A phenylalanine on one of the target's helices lies at the middle of this binding site, among other nonpolar side chains and several arginines. The target is a hemerythrin-like domain-containing protein from Nitrospirota, possibly a single domain of it, and the binder is a 78-residue miniprotein. Every structure and outcome here is computed, and none is measured.

Target sequence: MATTSPSSRAPHPDPLRLTMREVHQKLLSLYSALIVAERLTYERIHGHVDSTDELIHLVLKDPWFTWLCPLLDLLVRIDQLLEDDAFDITSDNVQHLVSEVRTLTRPSIEGDGFERAYYEALNRAPDVVLAHFQVTRVLLAKAA

Starting binder: MALSKKDEEFGDLFFELIEKIEDPDELEINFRAFLRYFSGNPRYSELFKRLDRALEKGVKALRKEARKVKKEWKKLKR

Here is the predicted structure of the unmutated complex.
């Protein structure tokens, strides 16, 4: 009984903070699925990635994974907001975030940025498609 | 009866989203991904081809056909 959570300062969950947590959880699952899918394409050319530490290093440093940076940056921003118990999450904060996530996770046949690479990942990786549907459902439920 | 829990979740999610995605290009991308996921399962491929034909007529036609297909999907996943 000695374990307490510093982040559970509110006994009644704030609906806006719960929304941010749900979006964060689904987006993190999507990022994880994309890393797995992109690791497979990397390994096809560069050989087996031997450890989790090596994978983390590649994801952060290797140009092969640079297209994923916009999603990682967004995840970091969300995590920072959620970890700050003193920060009051507003309806405007949630709407801007939902809009940013919605824009980023709308795949496109056109262009050469994240949206195009994301479209390609959806075409080759079933686990990415499932995670994408889960993110999309959360975003559309919150846009009302 | 051959579907995993993941496959059933995927189908349920798709039928929910087809009603909510308003952008035709986005809907087509999501629909193609859905079809590819189930392309190796002949039990469902003919059922979902009806949706492909309906999409050629537009999103409204796709949603109308999807409501019919959803009912058949629920019977088959048991």
């Amino acid at each position: 009984m000695a374990t307490t959570s510093p982040s559970s300062r509110a006994p009644h969950p704030d609906p806006l903070r719960l929304t941010m947590r749900e979006v964060h959880q689904k987006l993190l699952s999507l990022y994880s699925a994309l890393i797995v899918a992109e690791r497979l394409t990397y390994e096809r050319i560069h050989g087996h990635v031997d450890s989790t530490d090596e994978l983390i290093h590649l994801v952060l440093k290797d140009p092969w994974f640079t297209w994923l940076c916009p999603l990682l940056d967004l995840l970091v921003r969300i995590d920072q907001l959620l970890e700050d118990d003193a920060f009051d999450i507003t309806s405007d904060n949630v709407q801007h975030l939902v809009s940013e996530v919605r824009t980023l996770t709308r795949p496109s046949i056109e262009g050469d940025g994240f949206e195009r690479a994301y479209y390609e990942a959806l075409n080759r990786a079933p686990d990415v498609v499932l995670a994408h549907f889960q993110v999309t459902r959360v975003l559309l439920a919150k846009a009302a | 009866m051959a579907l995993s829990k993941k496959d059933e979740e995927f189908g349920d999610l798709f039928f929910e989203l087809i009603e909510k995605i308003e952008d035709p290009d986005e809907l087509e991308i999501n629909f193609r991904a859905f079809l590819r996921y189930f392309s190796g399962n002949p039990r469902y491929s003919e059922l979902f081809k009806r949706l492909d034909r309906a999409l050629e007529k537009g999103v409204k036609a796709l949603r109308k056909e999807a409501r019919k297909v959803k009912k058949e999907w629920k019977k088959l996943k048991r």

That phenylalanine is the target's Phe133, approached by both the first and second helices of the binder. All target residues named below are numbered above 100, and lower numbers belong to the binder. Each round makes one or more swaps in the current lead, the best design so far, and is compared with it.

## Round 1: position 29

What does p.Ile29Glu do in the binder's second helix?

Result: The swap is predicted to destabilize the complex. Ile29 packs against the target's Pro107 and Tyr119. Glutamate gives that up for a salt bridge with Arg106, while the binder's Glu26 loses its own bridge to that arginine. The likely cost is nonpolar packing, traded for an ion pair that merely changes hands.

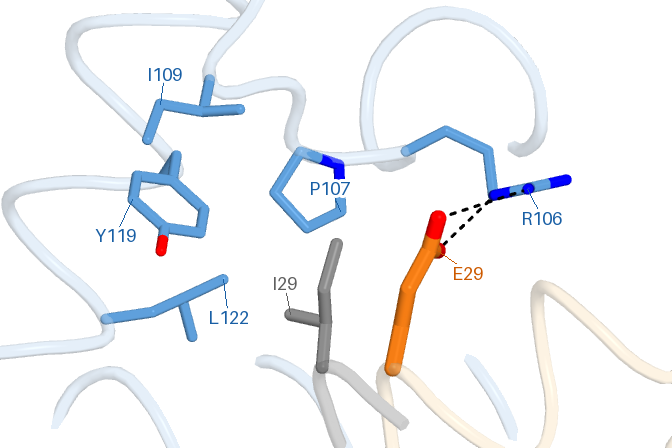
Binder swap p.Ile29Glu near Arg106, Pro107 and Tyr119, with the old side chain gray, the new one orange and target residues blue. In every panel, a dashed line is a polar contact in that particular model; the description keeps to bonds found in a majority of the models.

## Round 2: position 17

How does p.Leu17Asn fare in the first helix?

Result: The modelled interface deteriorates sharply. Leu17 rests on the target's Phe133, Thr136 and Arg137. Asparagine keeps the latter two, reaches Leu140 and hydrogen-bonds to the Phe133 backbone, but stops packing on Phe133. The bridge from Glu26 to Arg106 also goes. A hydrogen bond seems a poor substitute for leucine's nonpolar fit.

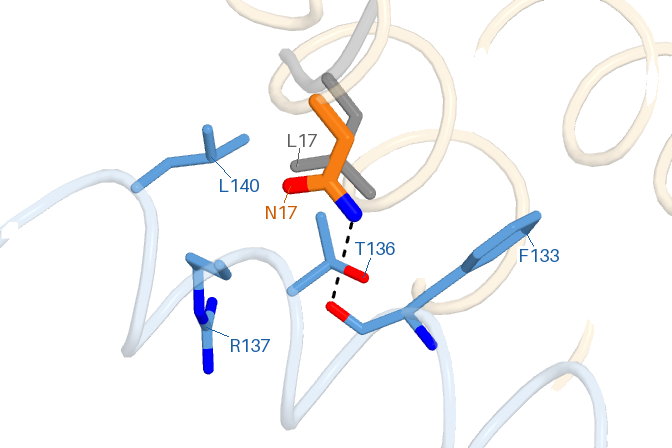
Binder swap p.Leu17Asn with target Phe133, Thr136, Arg137 and Leu140.

## Round 3: positions 6 and 21

What follows from p.Lys6Arg in the first helix plus p.Ile21Val in the loop after it?

Result: The pair is predicted to destabilize the complex severely. Arg6 keeps lysine's salt bridge with the target's Asp127 and its packing on Leu130. Ile21 only grazes Thr136 and Leu140, and valine grazes Leu140 alone. Such small differences do not explain the loss, and neither swap is tested separately.

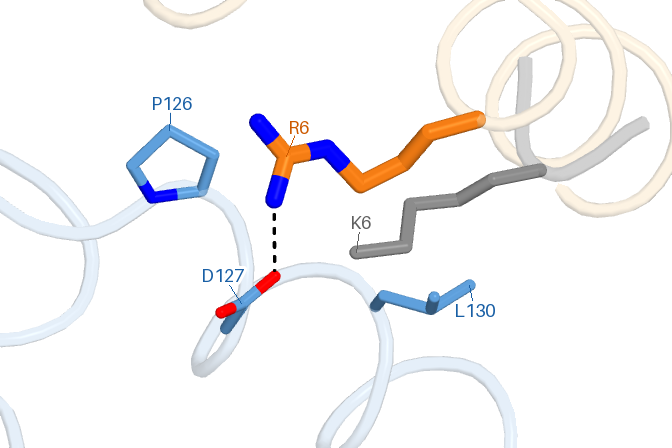
Binder swap p.Lys6Arg with target Pro126, Asp127 and Leu130.

## Round 4: positions 17 and 23

What happens when p.Leu17Trp accompanies the loop swap p.Asp23Glu?

Result: The modelled interface deteriorates greatly, and the binder cannot be placed reliably. In the current lead, Leu17 sits against Phe133, Thr136 and Arg137, while Asp23 only brushes Arg106. Tryptophan may be too bulky for leucine's place, though the loop swap could contribute.

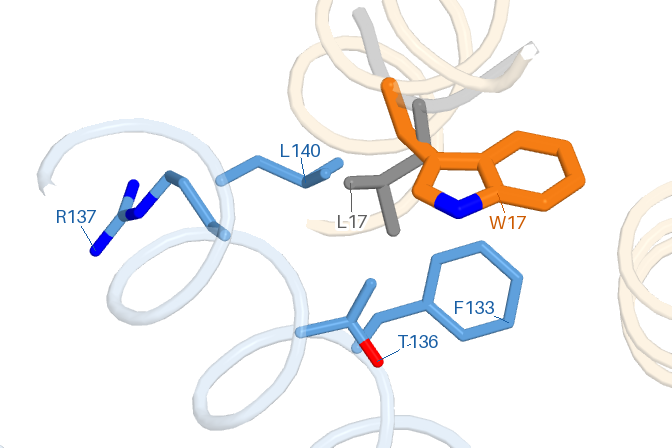
Binder swap p.Leu17Trp with target Phe133, Thr136, Arg137 and Leu140.

## Round 5: position 34

What is the effect of p.Phe34Leu in the second helix?

Result: This swap is predicted to destabilize the complex. The binder's Phe34 packs against the target's Phe133, whereas leucine makes no lasting contact with the target. Being nonpolar is apparently not enough, and the ring's reach or flat face may matter.

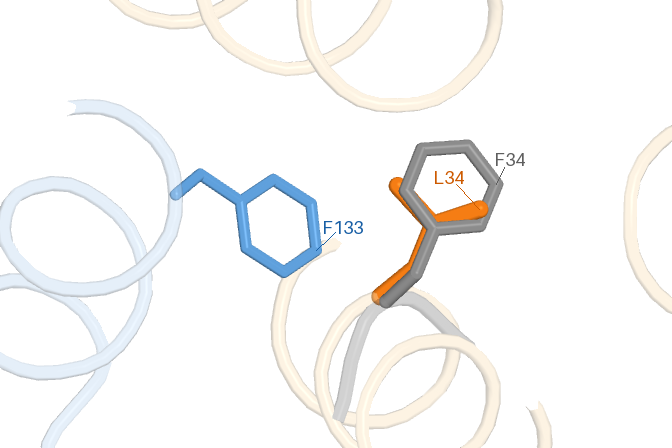
Binder swap p.Phe34Leu with target Phe133.

## Round 6: position 17

How does the first helix respond to p.Leu17Lys?

Result: A large destabilization of the complex is predicted, with no dependable binding pose. Lysine puts a positive charge where leucine meets Phe133, Thr136 and Arg137. Shielding that charge from water, close to an arginine, is plausibly costly.

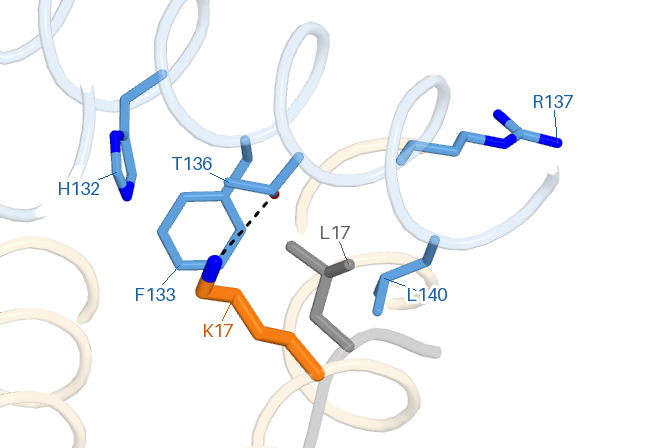
Binder swap p.Leu17Lys with target His132, Phe133, Thr136, Arg137 and Leu140.

## Round 7: position 21

What does p.Ile21Gln do in the loop between the first two helices?

Result: The modelled interface deteriorates markedly. Both side chains make only glancing contact with the target's Thr136 and Leu140, so the contacts offer no explanation. Isoleucine may help shape the binder's own loop in a way that neither glutamine nor the smaller valine can.

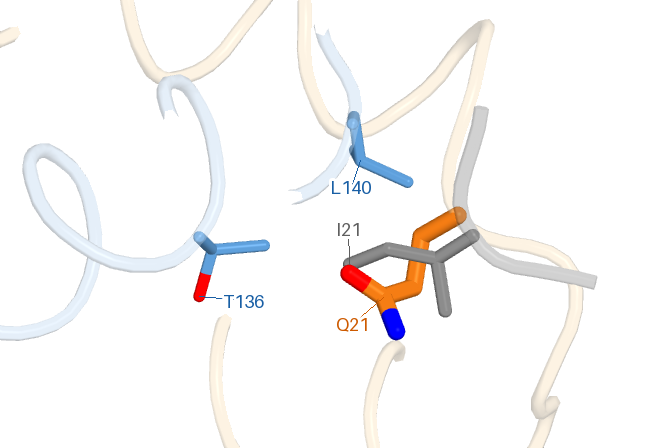
Binder swap p.Ile21Gln with target Thr136 and Leu140.

## Round 8: position 17

What comes of p.Leu17Gln in the first helix?

Result: Glutamine is predicted to destabilize the complex greatly, leaving the binder's position uncertain. It is near leucine in size but offers a polar amide to the patch formed by Phe133, Thr136 and Arg137. With asparagine and lysine, it suggests that this patch needs a well-fitted hydrocarbon.

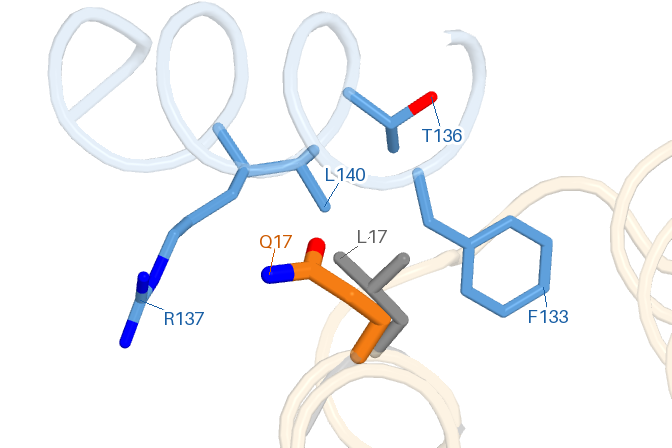
Binder swap p.Leu17Gln with target Phe133, Thr136, Arg137 and Leu140.

## Round 9: position 30

How does p.Asn30Leu fare in the second helix?

Result: The modelled interface is essentially unchanged, and the swap is not kept. Leucine packs on the target's Phe133, as asparagine does, but cannot hydrogen-bond to His132. Elsewhere, Glu26 loses its bridge to Arg106 and Phe34 loses touch with Phe133. Leucine's nonpolar surface may compensate, or these contacts may be individually dispensable.

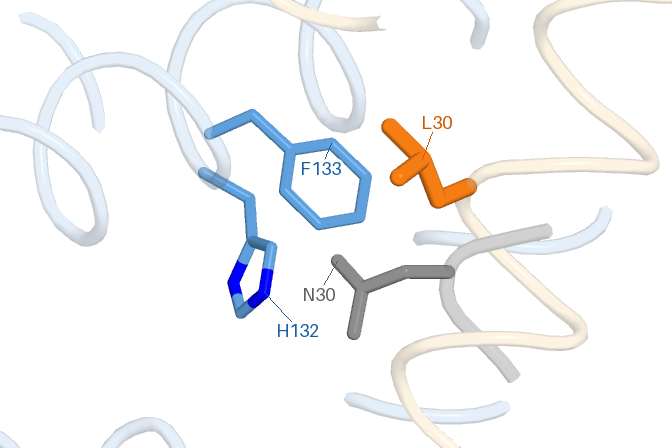
Binder swap p.Asn30Leu with target His132 and Phe133.

## Round 10: position 33

What is the effect of p.Ala33Leu in the second helix?

Result: The swap is predicted to stabilize the complex, and this design becomes the current lead. Alanine touches only the target's Val129, while leucine also reaches Leu122. On the first helix, Leu13 gains packing against Gln134. The longer side chain probably fills nonpolar space that a methyl group leaves empty.

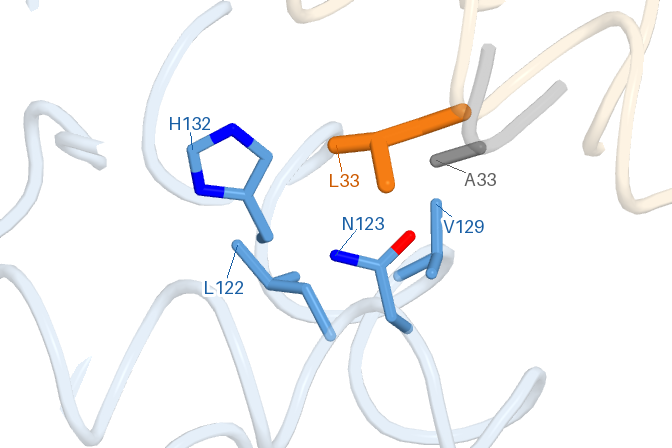
Binder swap p.Ala33Leu with target Leu122, Asn123, Val129 and His132.

## Round 11: positions 26 and 37

What happens with p.Glu26Tyr and p.Tyr37Leu, both in the second helix?

Result: Together they make the modelled interface deteriorate steeply. Glu26 forms salt bridges with the target's Arg102 and Arg106. Tyrosine still packs on Arg106 and adds packing and a hydrogen bond with Thr136, but has no charge. Leu37 keeps the contact with Pro126 and adds Val129. The lost ion pairs are a plausible cause, though the swaps cannot be separated.

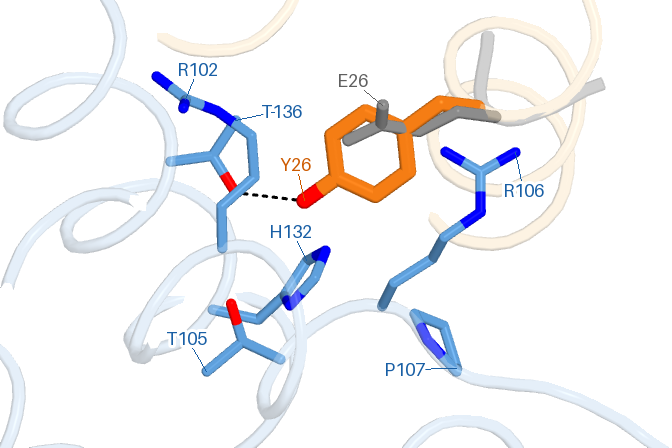
Binder swap p.Glu26Tyr with target Arg102, Arg106, Thr136 and their neighbours.

## Round 12: positions 33 and 37

What do p.Leu33Ile and p.Tyr37His do together in the second helix?

Result: The predicted stability of the complex stays about level, so the current lead stands. Ile33 retains Leu122 and Val129 and adds the target's Tyr119. His37 keeps Pro126, adds Ala125 and Val129, and hydrogen-bonds to the backbone of Leu122 and Asn123. More contacts need not mean a better interface, perhaps because polar groups must shed water to make them.

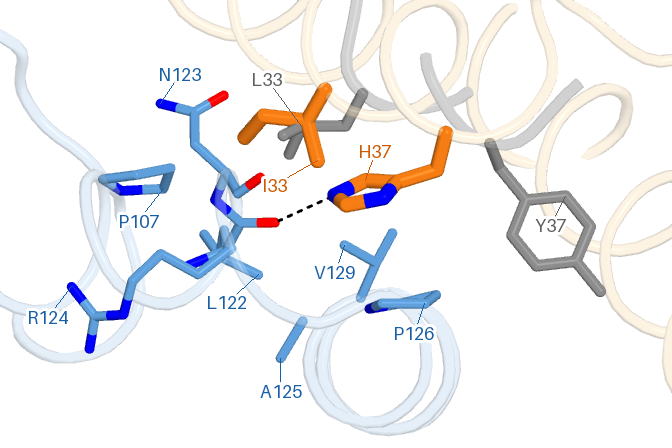
Binder swaps p.Leu33Ile and p.Tyr37His with target Leu122, Asn123, Pro126, Val129 and nearby residues.

## Round 13: positions 9 and 29

How does p.Glu9Leu in the first helix combine with p.Ile29Arg in the second?

Result: The combination is predicted to destabilize the complex substantially. Leu9 keeps glutamate's packing on the target's Leu130 but loses its hydrogen bond to Gln134. Arg29 abandons Pro107 and Tyr119 and brings a positive charge close to Arg106. Either swap could be responsible, though both charges tried at position 29 forfeit the same packing.

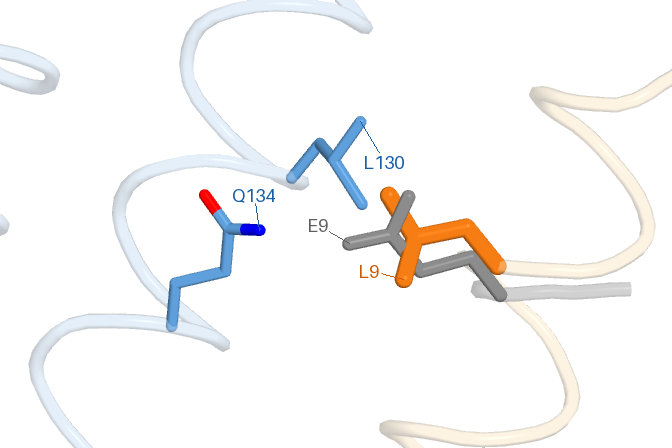
Binder swap p.Glu9Leu with target Leu130 and Gln134.

## Round 14: positions 10 and 13

What follows from p.Phe10Met and p.Leu13Glu, both in the first helix?

Result: The modelled interface improves, and both swaps enter the current lead. Met10 covers the target's Val129, Leu130 and Phe133, as phenylalanine does. Glu13 preserves leucine's packing on Phe133, Gln134 and Arg137 and adds a salt bridge with Arg137. Gaining an ion pair without surrendering packing could explain the result, but methionine's flexibility may help too.

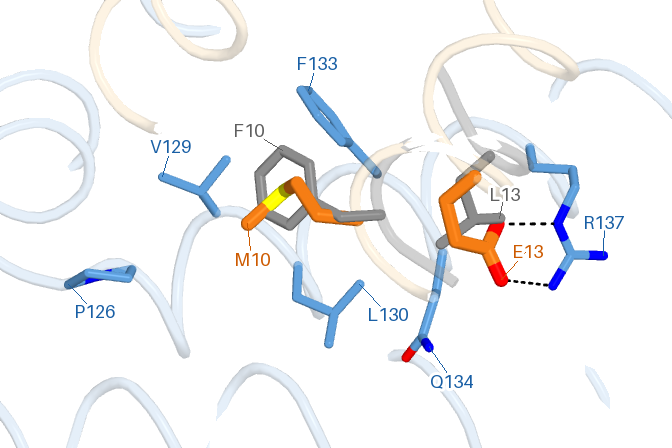
Binder swaps p.Phe10Met and p.Leu13Glu with target Val129, Leu130, Phe133, Gln134 and Arg137.

## Round 15: positions 13, 17 and 26

What comes of p.Glu13Lys and p.Leu17Phe in the first helix, with p.Glu26Asp in the second?

Result: The three are predicted to destabilize the complex heavily, and no trustworthy pose emerges. Lysine reverses the charge that pairs with the target's Arg137, phenylalanine adds bulk where leucine meets Phe133, and aspartate shortens the acid that reaches Arg102. Any of these might contribute.

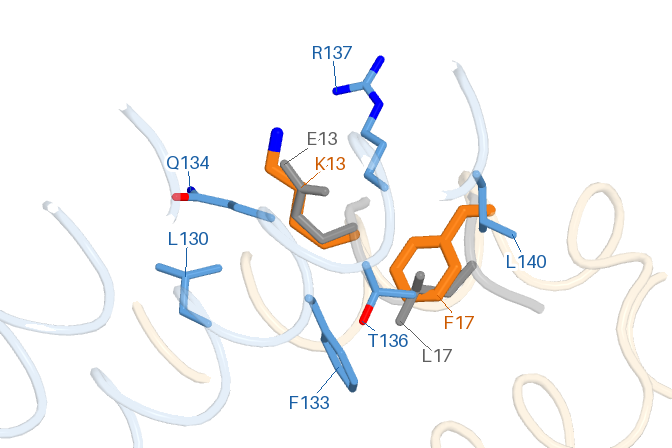
Binder swaps p.Leu17Phe and p.Glu13Lys with target Phe133, Thr136, Arg137 and their neighbours.

## Round 16: positions 6, 8 and 20

How do p.Lys6Arg, p.Glu8Lys and p.Lys20Leu fare together in the first helix?

Result: With these swaps the modelled interface improves, and all three join the current lead. Arg6 keeps the salt bridge with the target's Asp127 but no longer packs on Leu130. Position 8 has no persistent target contact before or after. Lys20 touches Leu140, and leucine packs on both Leu140 and Arg137. Replacing a positive charge near Arg137 with a nonpolar group may help, but no swap is isolated. Arg6 also appears in round 3, so its effect there cannot be read as a general penalty.

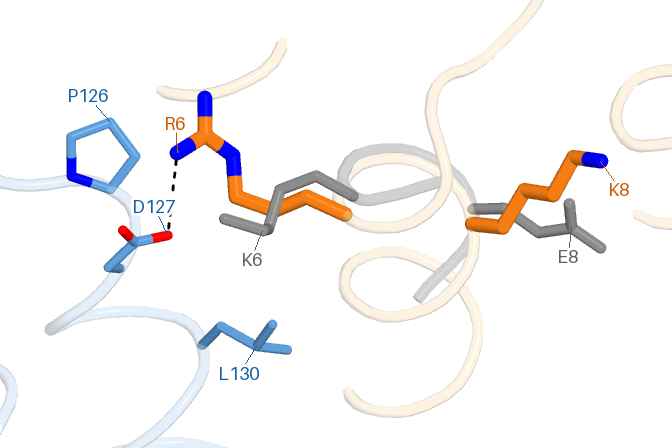
Binder swaps p.Lys6Arg and p.Glu8Lys with target Pro126, Asp127 and Leu130.

## Round 17: positions 13, 17 and 34

What is the effect of p.Glu13Gln and p.Leu17Ile in the first helix, with p.Phe34Asp in the second?

Result: The modelled interface deteriorates drastically, with no reliable placement of the binder. All three original residues pack on the target's Phe133. Glutamine removes the charge facing Arg137, isoleucine branches closer to the backbone than leucine, and aspartate replaces an aromatic ring with a small acid. Their separate shares are unknown.

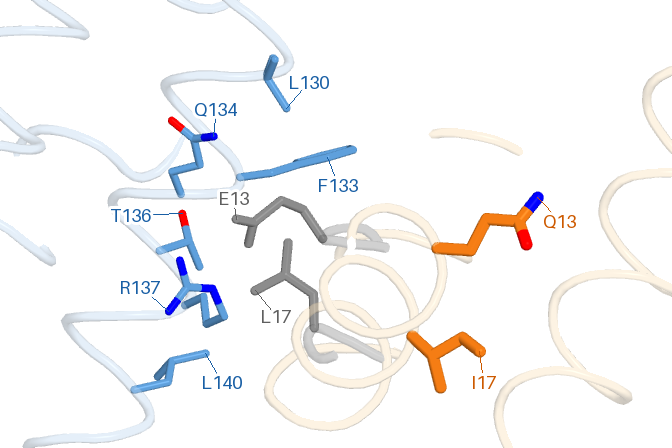
Binder swaps p.Glu13Gln and p.Leu17Ile, laid onto the earlier design's pose, with target Phe133, Arg137 and nearby residues.

## What this target wants

The best design is that of round 16, carrying p.Lys6Arg, p.Glu8Lys, p.Phe10Met, p.Leu13Glu, p.Lys20Leu and p.Ala33Leu. Its interface is modelled with confidence and is predicted to be far better than the starting one.

Final binder: MALSKRDKEMGDEFFELIELIEDPDELEINFRLFLRYFSGNPRYSELFKRLDRALEKGVKALRKEARKVKKEWKKLKR

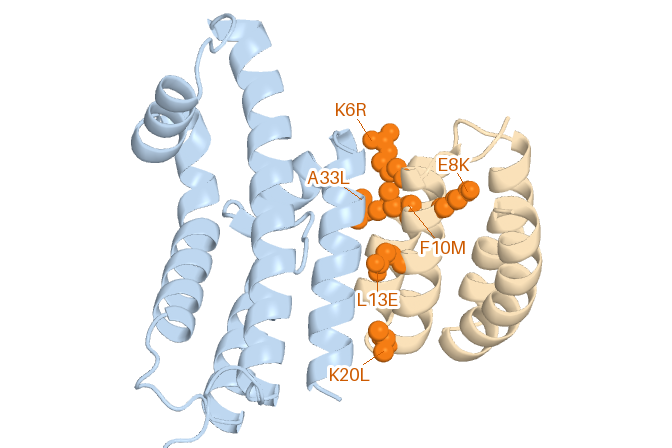
The whole final complex, with the target pale blue, the binder pale orange and side chains that differ from the start as orange spheres.

The predictions favor close packing around the target's Phe133, supplied by the binder's Met10, Glu13, Phe14, Leu17, Asn30 and Phe34. They favor leucine at 17, where every replacement tried, alone or in company, comes with a large loss, and phenylalanine over leucine at 34. Position 30 accepts asparagine or leucine.

Around that center, they favor isoleucine at 29 against the target's Pro107 and Tyr119, and a branched hydrocarbon larger than alanine at 33 against Leu122. Isoleucine at 21 also appears important, despite its light contact. Leucine at 20, against Leu140, is supported only as part of a combination.

The favored design also matches the target's charges, with Glu13 facing Arg137, Glu26 facing Arg102 and Arg106, Asp23 facing Arg106, and Arg6 facing Asp127, though none of these pairs is tested alone. The predictions argue against polar or charged side chains at 17, 21 and 29, probably against extra bulk at 17 and positive charges beside the target's arginines, and against giving up nonpolar packing to gain a polar contact.